Designing a minibinder against a bacterial C4-type zinc ribbon domain-containing protein

A surface that mixes oily and charged side chains poses a chemical problem: a binder must cover the hydrocarbon without stranding charges away from water. This site on a bacterial C4-type zinc ribbon domain-containing protein set leucine, isoleucine and aromatic rings among lysines and carboxylates, beside an exposed strand edge.

Target sequence: MKSLTEKLLVLQDIEIKLKEIRSEDYLKAGFTINEEKLLEIESYKQKLESEIPPNYLRKFKALFNKYSRAVASVYENTCTNCFSKLPTGIKKPLENELIFCNVCGMILYFP

Starting binder, 72 residues: QPFSLEELIALFERLARRRGGALVSDGDRLRRKPNRFNGFDSSSISLIISDDNAVVIFDNFDGDTITLLELR

Computed backbone of the complex, before any changes:
């Protein structure tokens, strides 16, 4: 069972890949999209979104739309998006909670 | 006009650099994994080139492989 942060990380991966496969780069190369498989991924994405509290989903979408990412991993107590150290005492949230970087606002993922 | 094999490889390498992911060559397959800080290890995008065809596939995080793009 995935935590809320893990669900959002999966959602980010899907969004990045969809953005890439729809890009001009592949179209110019002569690729075509398999529409049946695209519909399967979109259906899975919608199901995943339904499992995320609407307020958090809105925050995720705002971040992703503005920065092309929304979730950043923590490495050695450092946000890997802005490379600021986290304040003392910041640690992995509960399964149904999110924690945000106080400098850049990204959702933090503790591997 | 379709891209040559060399142009397809260059495109895939350029996309890999843009995303900061690891690029691994395995026979007829070029595999791109997300940056270890931004994704699951089980997630990748691969370019597979055979005979007169090229495809781009996802390895989704559930272990299933999905062919999404085809070149003719």
């Amino acid at each position: 069972m995935k935590s809320l942060t893990e669900k959002l990380l999966v959602l980010q991966d899907i969004e990045i890949k969809l953005k890439e496969i729809r890009s001009e780069d592949y179209l110019k190369a002569g690729f075509t999209i398999n529409e049946e498989k695209l519909l399967e991924i979109e259906s899975y994405k919608q199901k995943l979104e339904s499992e995320i509290p609407p307020n958090y989903l809105r925050k995720f979408k705002a971040l992703f739309n503005k920065y092309s990412r929304a979730v950043a991993s923590v490495y050695e107590n450092t946000c890997t998006n802005c490379f600021s150290k986290l304040p003392t005492g910041i640690k992995k949230p509960l399964e149904n909670e999110l924690i945000f970087c106080n400098v850049c606002g990204m959702i933090l993922y503790f591997p | 006009q379709p891209f040559s094999l060399e142009e397809l490889i260059a495109l895939f390498e350029r996309l890999a650099r843009r995303r900061g992911g690891a690029l691994v060559s395995d026979g007829d397959r070029l595999r791109r994994k997300p940056n270890r800080f931004n994704g699951f290890d089980s997630s990748s995008i691969s370019l597979i080139i055979s005979d007169d065809n090229a495809v781009v596939i996802f390895d989704n995080f559930d272990g299933d492989t999905i062919t999404l793009l085809e070149l003719r």

In the starting model, the binder's fifth strand paired with the backbone of target T32 and N34, while its first helix lay against target Y26 and F31 and offered arginines to target E20 and D25. All structures and changes in binding described here came from computation, not experiment. Each mutant was made from, and compared with, the best binder so far, called the baseline.

The first mutant, I45->F with I66->Y, was disfavored by the calculation. In the binder's third strand, I45 had touched target K17, while I66 in the fifth lay against target K37 and I41. The larger rings may have fitted poorly, but no reliable pose emerged to show it.

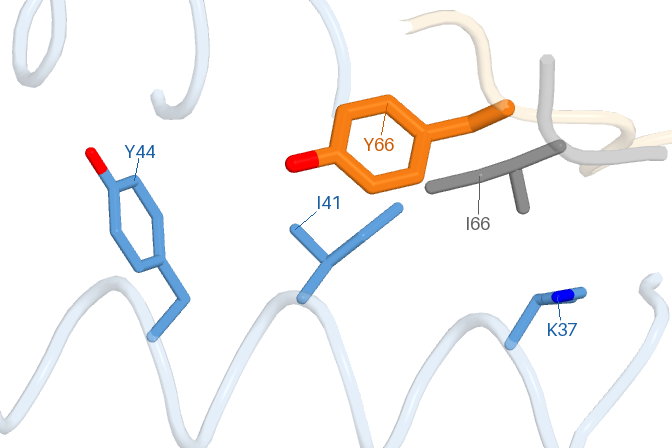
I66->Y beside target K37, I41 and Y44, with the old side chain gray, the new one orange and the target blue. Here and below, any dashes link polar atoms that lie close in one sampled model; a bond that most other predictions lack is treated as absent in the text.

F58->E with E70->I came out far behind in the prediction. Binder F58, in the fourth strand, had covered target K17, I21 and I41, and binder E70 had hydrogen-bonded to target T32. The mutant's placement was uncertain, though burying a carboxylate among isoleucines would plausibly be costly.

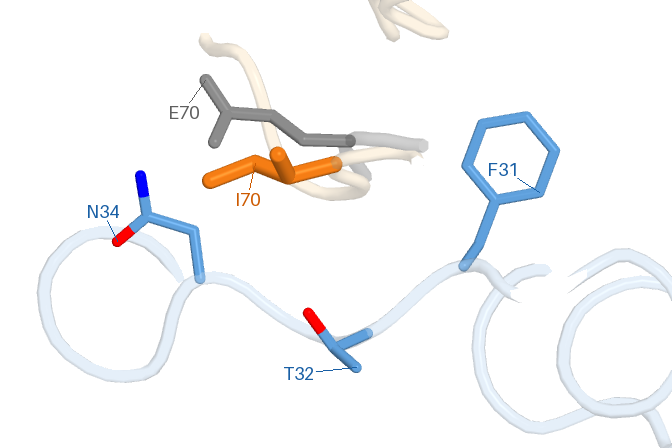
E70->I near target F31, T32 and N34.

F3->L with V55->L was predicted to weaken binding greatly. The binder's loop residue F3 had rested on target K28 and A29, whereas its fourth-strand V55 only grazed target F31. Without a dependable new pose, these contacts did not explain so large a loss.

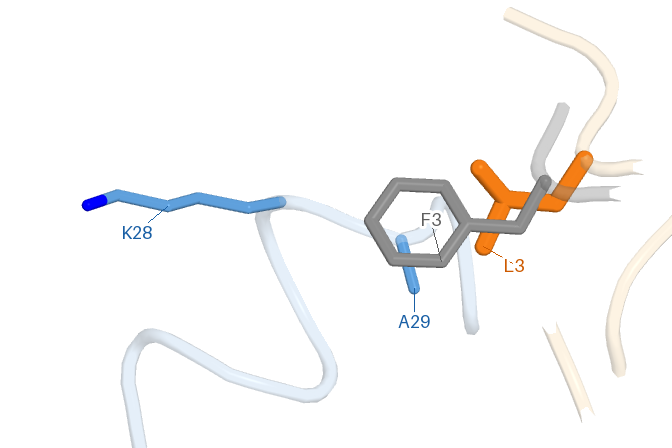
F3->L beside target K28 and A29.

The calculation strongly disfavored L68->M with E70->Y. Both positions formed the binder's strand pairing, and its L68 also nestled against target I21, K37 and I41. The new side chains may have unsettled that pairing, although their contacts could not be established.

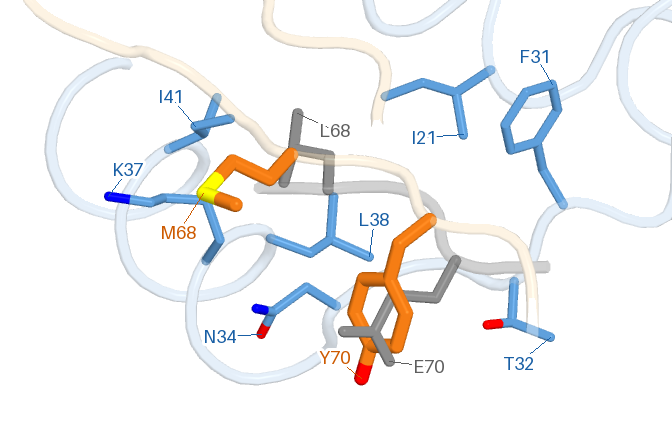
L68->M and E70->Y with target I21, T32, N34, K37 and I41.

F3->M with L68->H was expected to be a much weaker binder. No trustworthy pose resulted, but polar histidine was probably a poor substitute for leucine against target I21 and I41. The loop mutation could also have contributed.

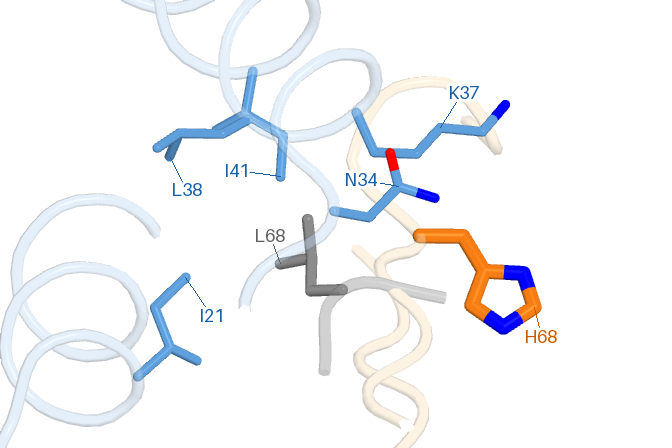
L68->H laid onto the baseline pose, near target I21, K37 and I41.

L11->R with F40->L fell far behind in the prediction. The binder's helical L11 had met target D25 and Y26, and its loop residue F40 had covered target L9 and V10. Arginine might have paired with the aspartate, but the complex was too uncertain to support that, and lost nonpolar packing was a possible cost.

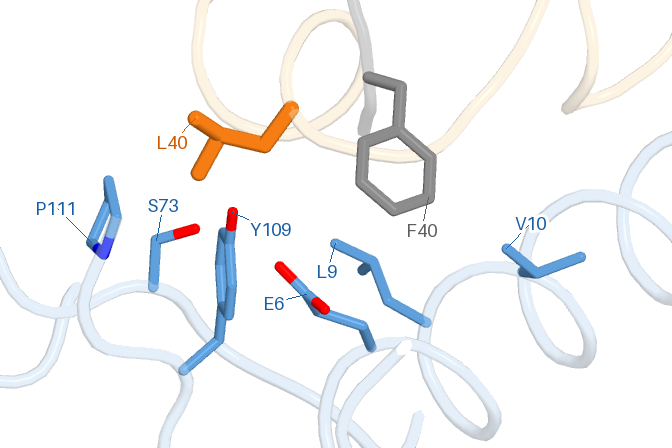
F40->L laid onto the baseline pose, near target L9, V10 and Y109.

F40->L with L68->I was predicted to strengthen binding and became the baseline. Binder L40 kept target L9 and V10 and added D13. Binder I68 preserved leucine's packing and the backbone bond to target N34, and also reached target L38. Isoleucine's branched hydrocarbon suits strands, which may explain why it fared better than methionine or histidine, though neither mutation was tested alone.

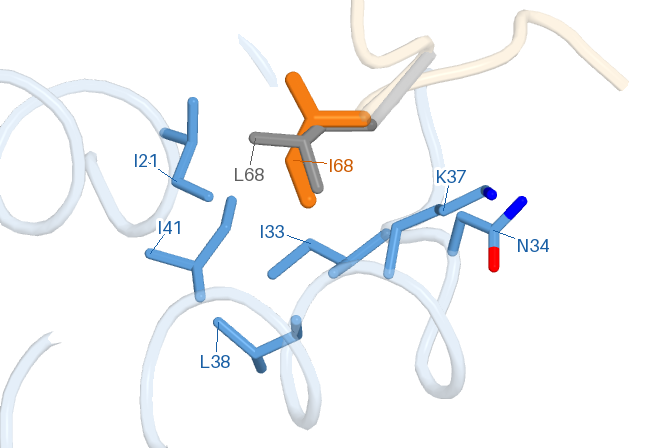
L68->I among target I21, N34, K37, L38 and I41.

Together, L8->F, F12->D and L69->M were heavily disfavored by the calculation. In the binder's helix, L8 had touched target F31 and F12 had skimmed target Y26, while its fifth-strand L69 sat against target I21, Y26, F31 and I33. No clear pose was found, but a new charge beside this oily cluster was a plausible liability.

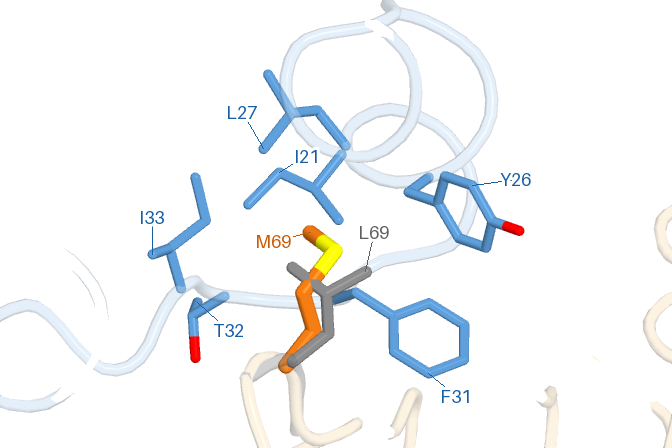
L69->M among target I21, Y26, F31 and I33.

For I45->F with T67->P, predicted binding was much weaker. Binder F45 reached beyond target K17 to E20 and I21, and binder P67 leaned on target K37, which threonine had only brushed. However, binder R32 lost its hydrogen bond to target Y26, and binder L40 left target V10. Proline lacks a backbone NH and may have strained the fifth strand, or the ring may have displaced its neighbors.

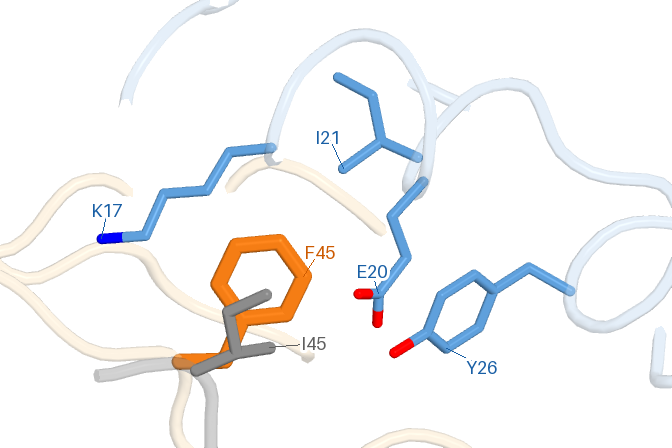
I45->F beside target K17, E20, I21 and Y26.

The mutant combining I45->F, I66->Y and L71->R came out far behind in the prediction. Binder L71, at the end of the fifth strand, had lain on target G30 and F31. The new arrangement was unresolved, and since the two aromatic mutations had already lost together, arginine could not be singled out.

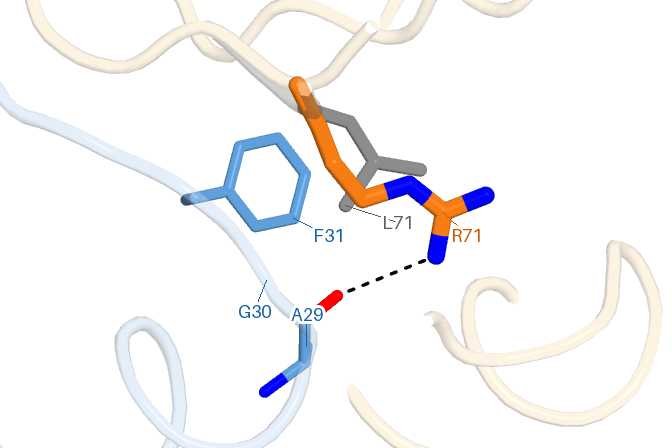
L71->R near target A29, G30 and F31.

I45->K, E70->M and L71->D were predicted to weaken binding sharply. No credible pose remained. Lysine at binder position 45 may have repelled target K17, and a short, charged aspartate would poorly replace leucine against target F31.

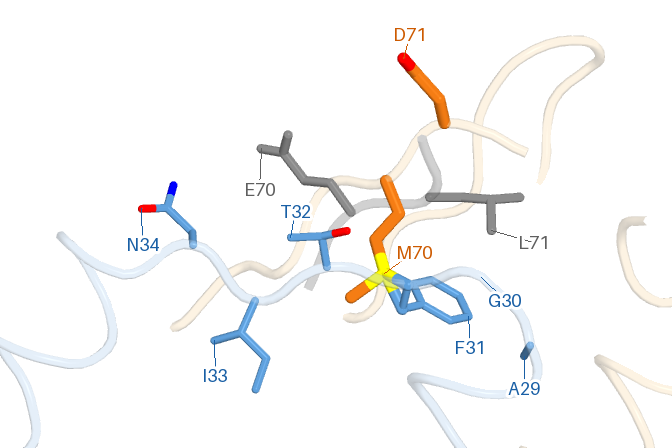
E70->M and L71->D along target A29 through N34.

Pairing I45->F with L69->F gave what was expected to be a far weaker binder. Both side chains grew, one facing target K17 and the other the cluster around target Y26 and F31. Crowding was possible, but the model was too uncertain to locate it.

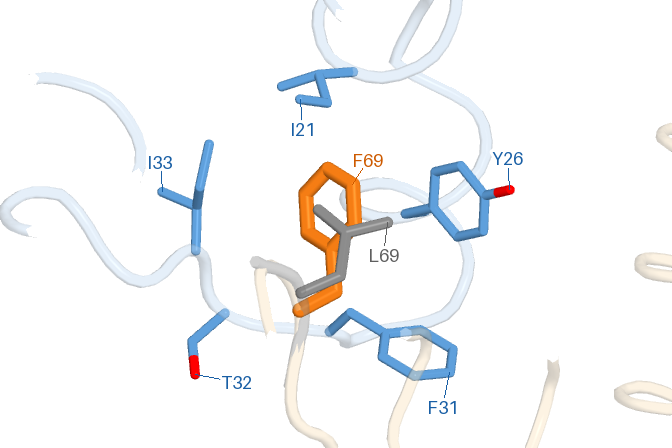
L69->F among target I21, Y26, F31 and I33.

N60->D with I66->Y left predicted binding about the same, and the baseline stood. Binder N60, in the fourth strand, had scarcely reached target K17, and aspartate found no lasting partner. Binder Y66 held target K37 but not I41, so tyrosine appeared tolerable here.

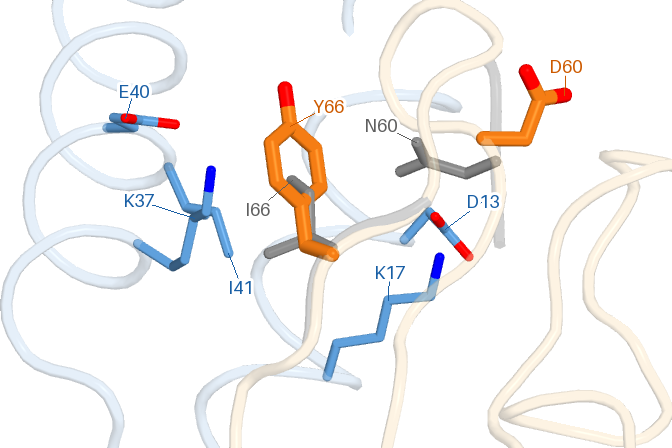
I66->Y and N60->D with target D13, K17, K37, E40 and I41.

I66->Y with L69->F was favored by the calculation, and both were carried forward. Binder F69 retained target I21, Y26, F31 and I33, perhaps filling that aromatic cluster more fully, while binder Y66 kept target I41 rather than K37. Nearby, binder F58 traded target I41 for Y26. Because L69->F had lost alongside I45->F on the same baseline, its companion evidently mattered.

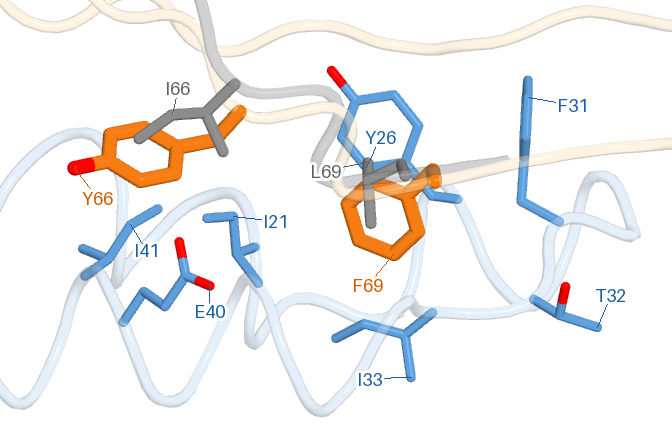
L69->F and I66->Y with target I21, Y26, F31, I33 and I41.

I45->F with L71->R trailed the new baseline by a wide margin in the prediction. Where isoleucine now made only glancing contact, binder F45 pressed on target K17, E20 and I21. Binder R71 kept leucine's contacts and hydrogen-bonded to the backbone of target A29. Yet binder P34 lost target K17 and binder F37 shifted from target R69 to Y75, suggesting that the local gains disturbed the loop.

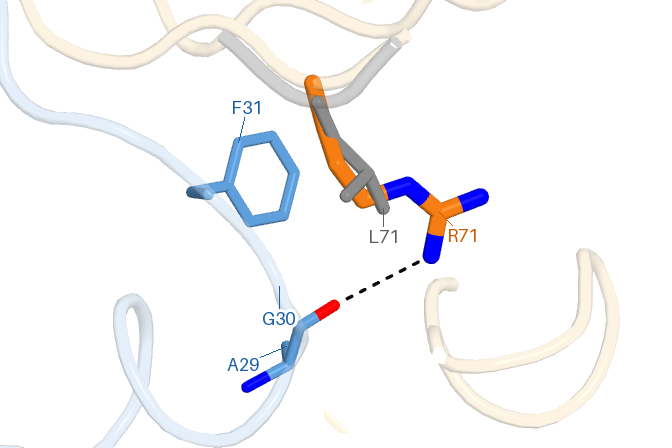
L71->R beside target A29, G30 and F31.

L11->F, S43->P and L71->R together came out ahead in the prediction and formed the next baseline. Binder F11 spread over target D25, Y26, A29 and F31, where leucine had by now made little contact. In the binder's loop, P43 replaced serine's hydrogen bond to target D13 with packing, and bonded to target K17 through its backbone. Binder R71 again reached the backbone of target A29, while binder F3 let go of target K28 and A29. The credit could not be divided, but arginine's presence here pointed to I45->F as the previous mutant's likely problem.

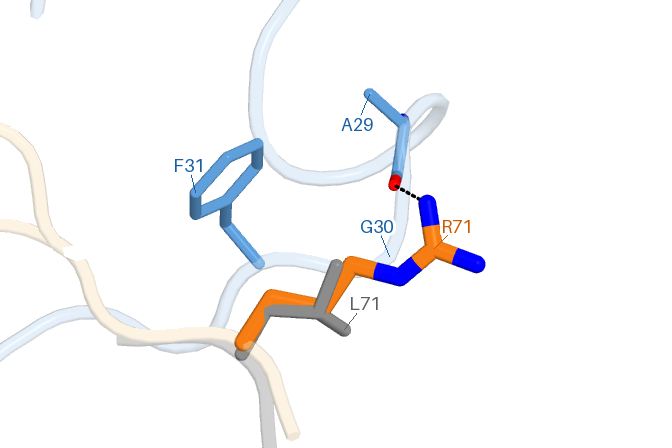
L71->R with target A29, G30 and F31.

The calculation strongly disfavored D28->N with D62->R. Both lay in binder loops, where D28 had no stable target partner, but D62 formed a salt bridge with target K2 and a hydrogen bond with target Y44. Charge reversal probably turned attraction into repulsion, although no reliable pose confirmed this.

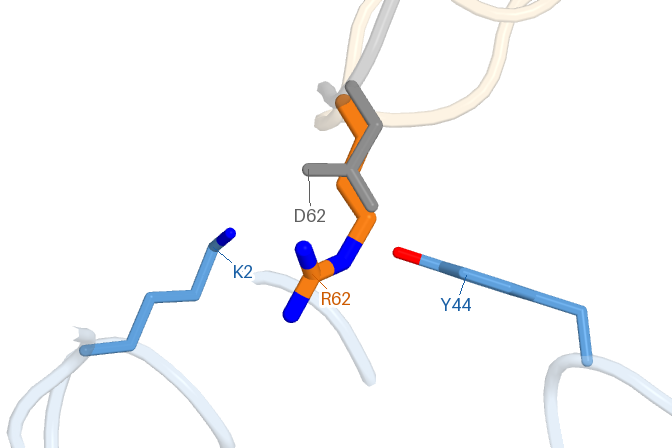
D62->R laid onto the baseline pose, beside target K2 and Y44.

The best design therefore carried L11->F, F40->L, S43->P, I66->Y, L68->I, L69->F and L71->R. Its interface was modelled with confidence, and it was expected to be a much stronger binder than the start.

Final sequence: QPFSLEELIAFFERLARRRGGALVSDGDRLRRKPNRFNGLDSPSISLIISDDNAVVIFDNFDGDTYTIFERR

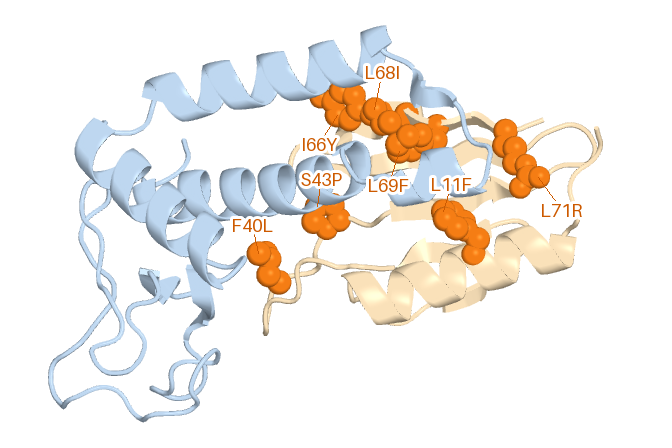
The final complex, with the target pale blue, the binder pale orange and the mutated side chains as orange spheres.

Overall, the predictions favored a binder whose positions 68 and 70 paired with the backbone of target N34 and T32. Around that pairing they favored a branched hydrocarbon at binder position 68 and aromatic rings at 11, 58, 66 and 69, together covering target I21, Y26, F31, I33 and I41. In the binder's loops, leucine at 40 and proline at 43 met target L9 and D13. The favored rim was polar, with binder R18, R19 and R32 facing target E20 and D25, binder D62 facing target K2, and binder R71 bonding to the backbone of target A29.

The predictions argued against phenylalanine or lysine in place of binder I45, acids at 12, 58 or 71, arginine at 11 or 62, proline at 67, methionine or histidine at 68, and replacing E70. Each of these preferences was inferred from mutations made in combination, and added contacts at one position did not guarantee stronger predicted binding.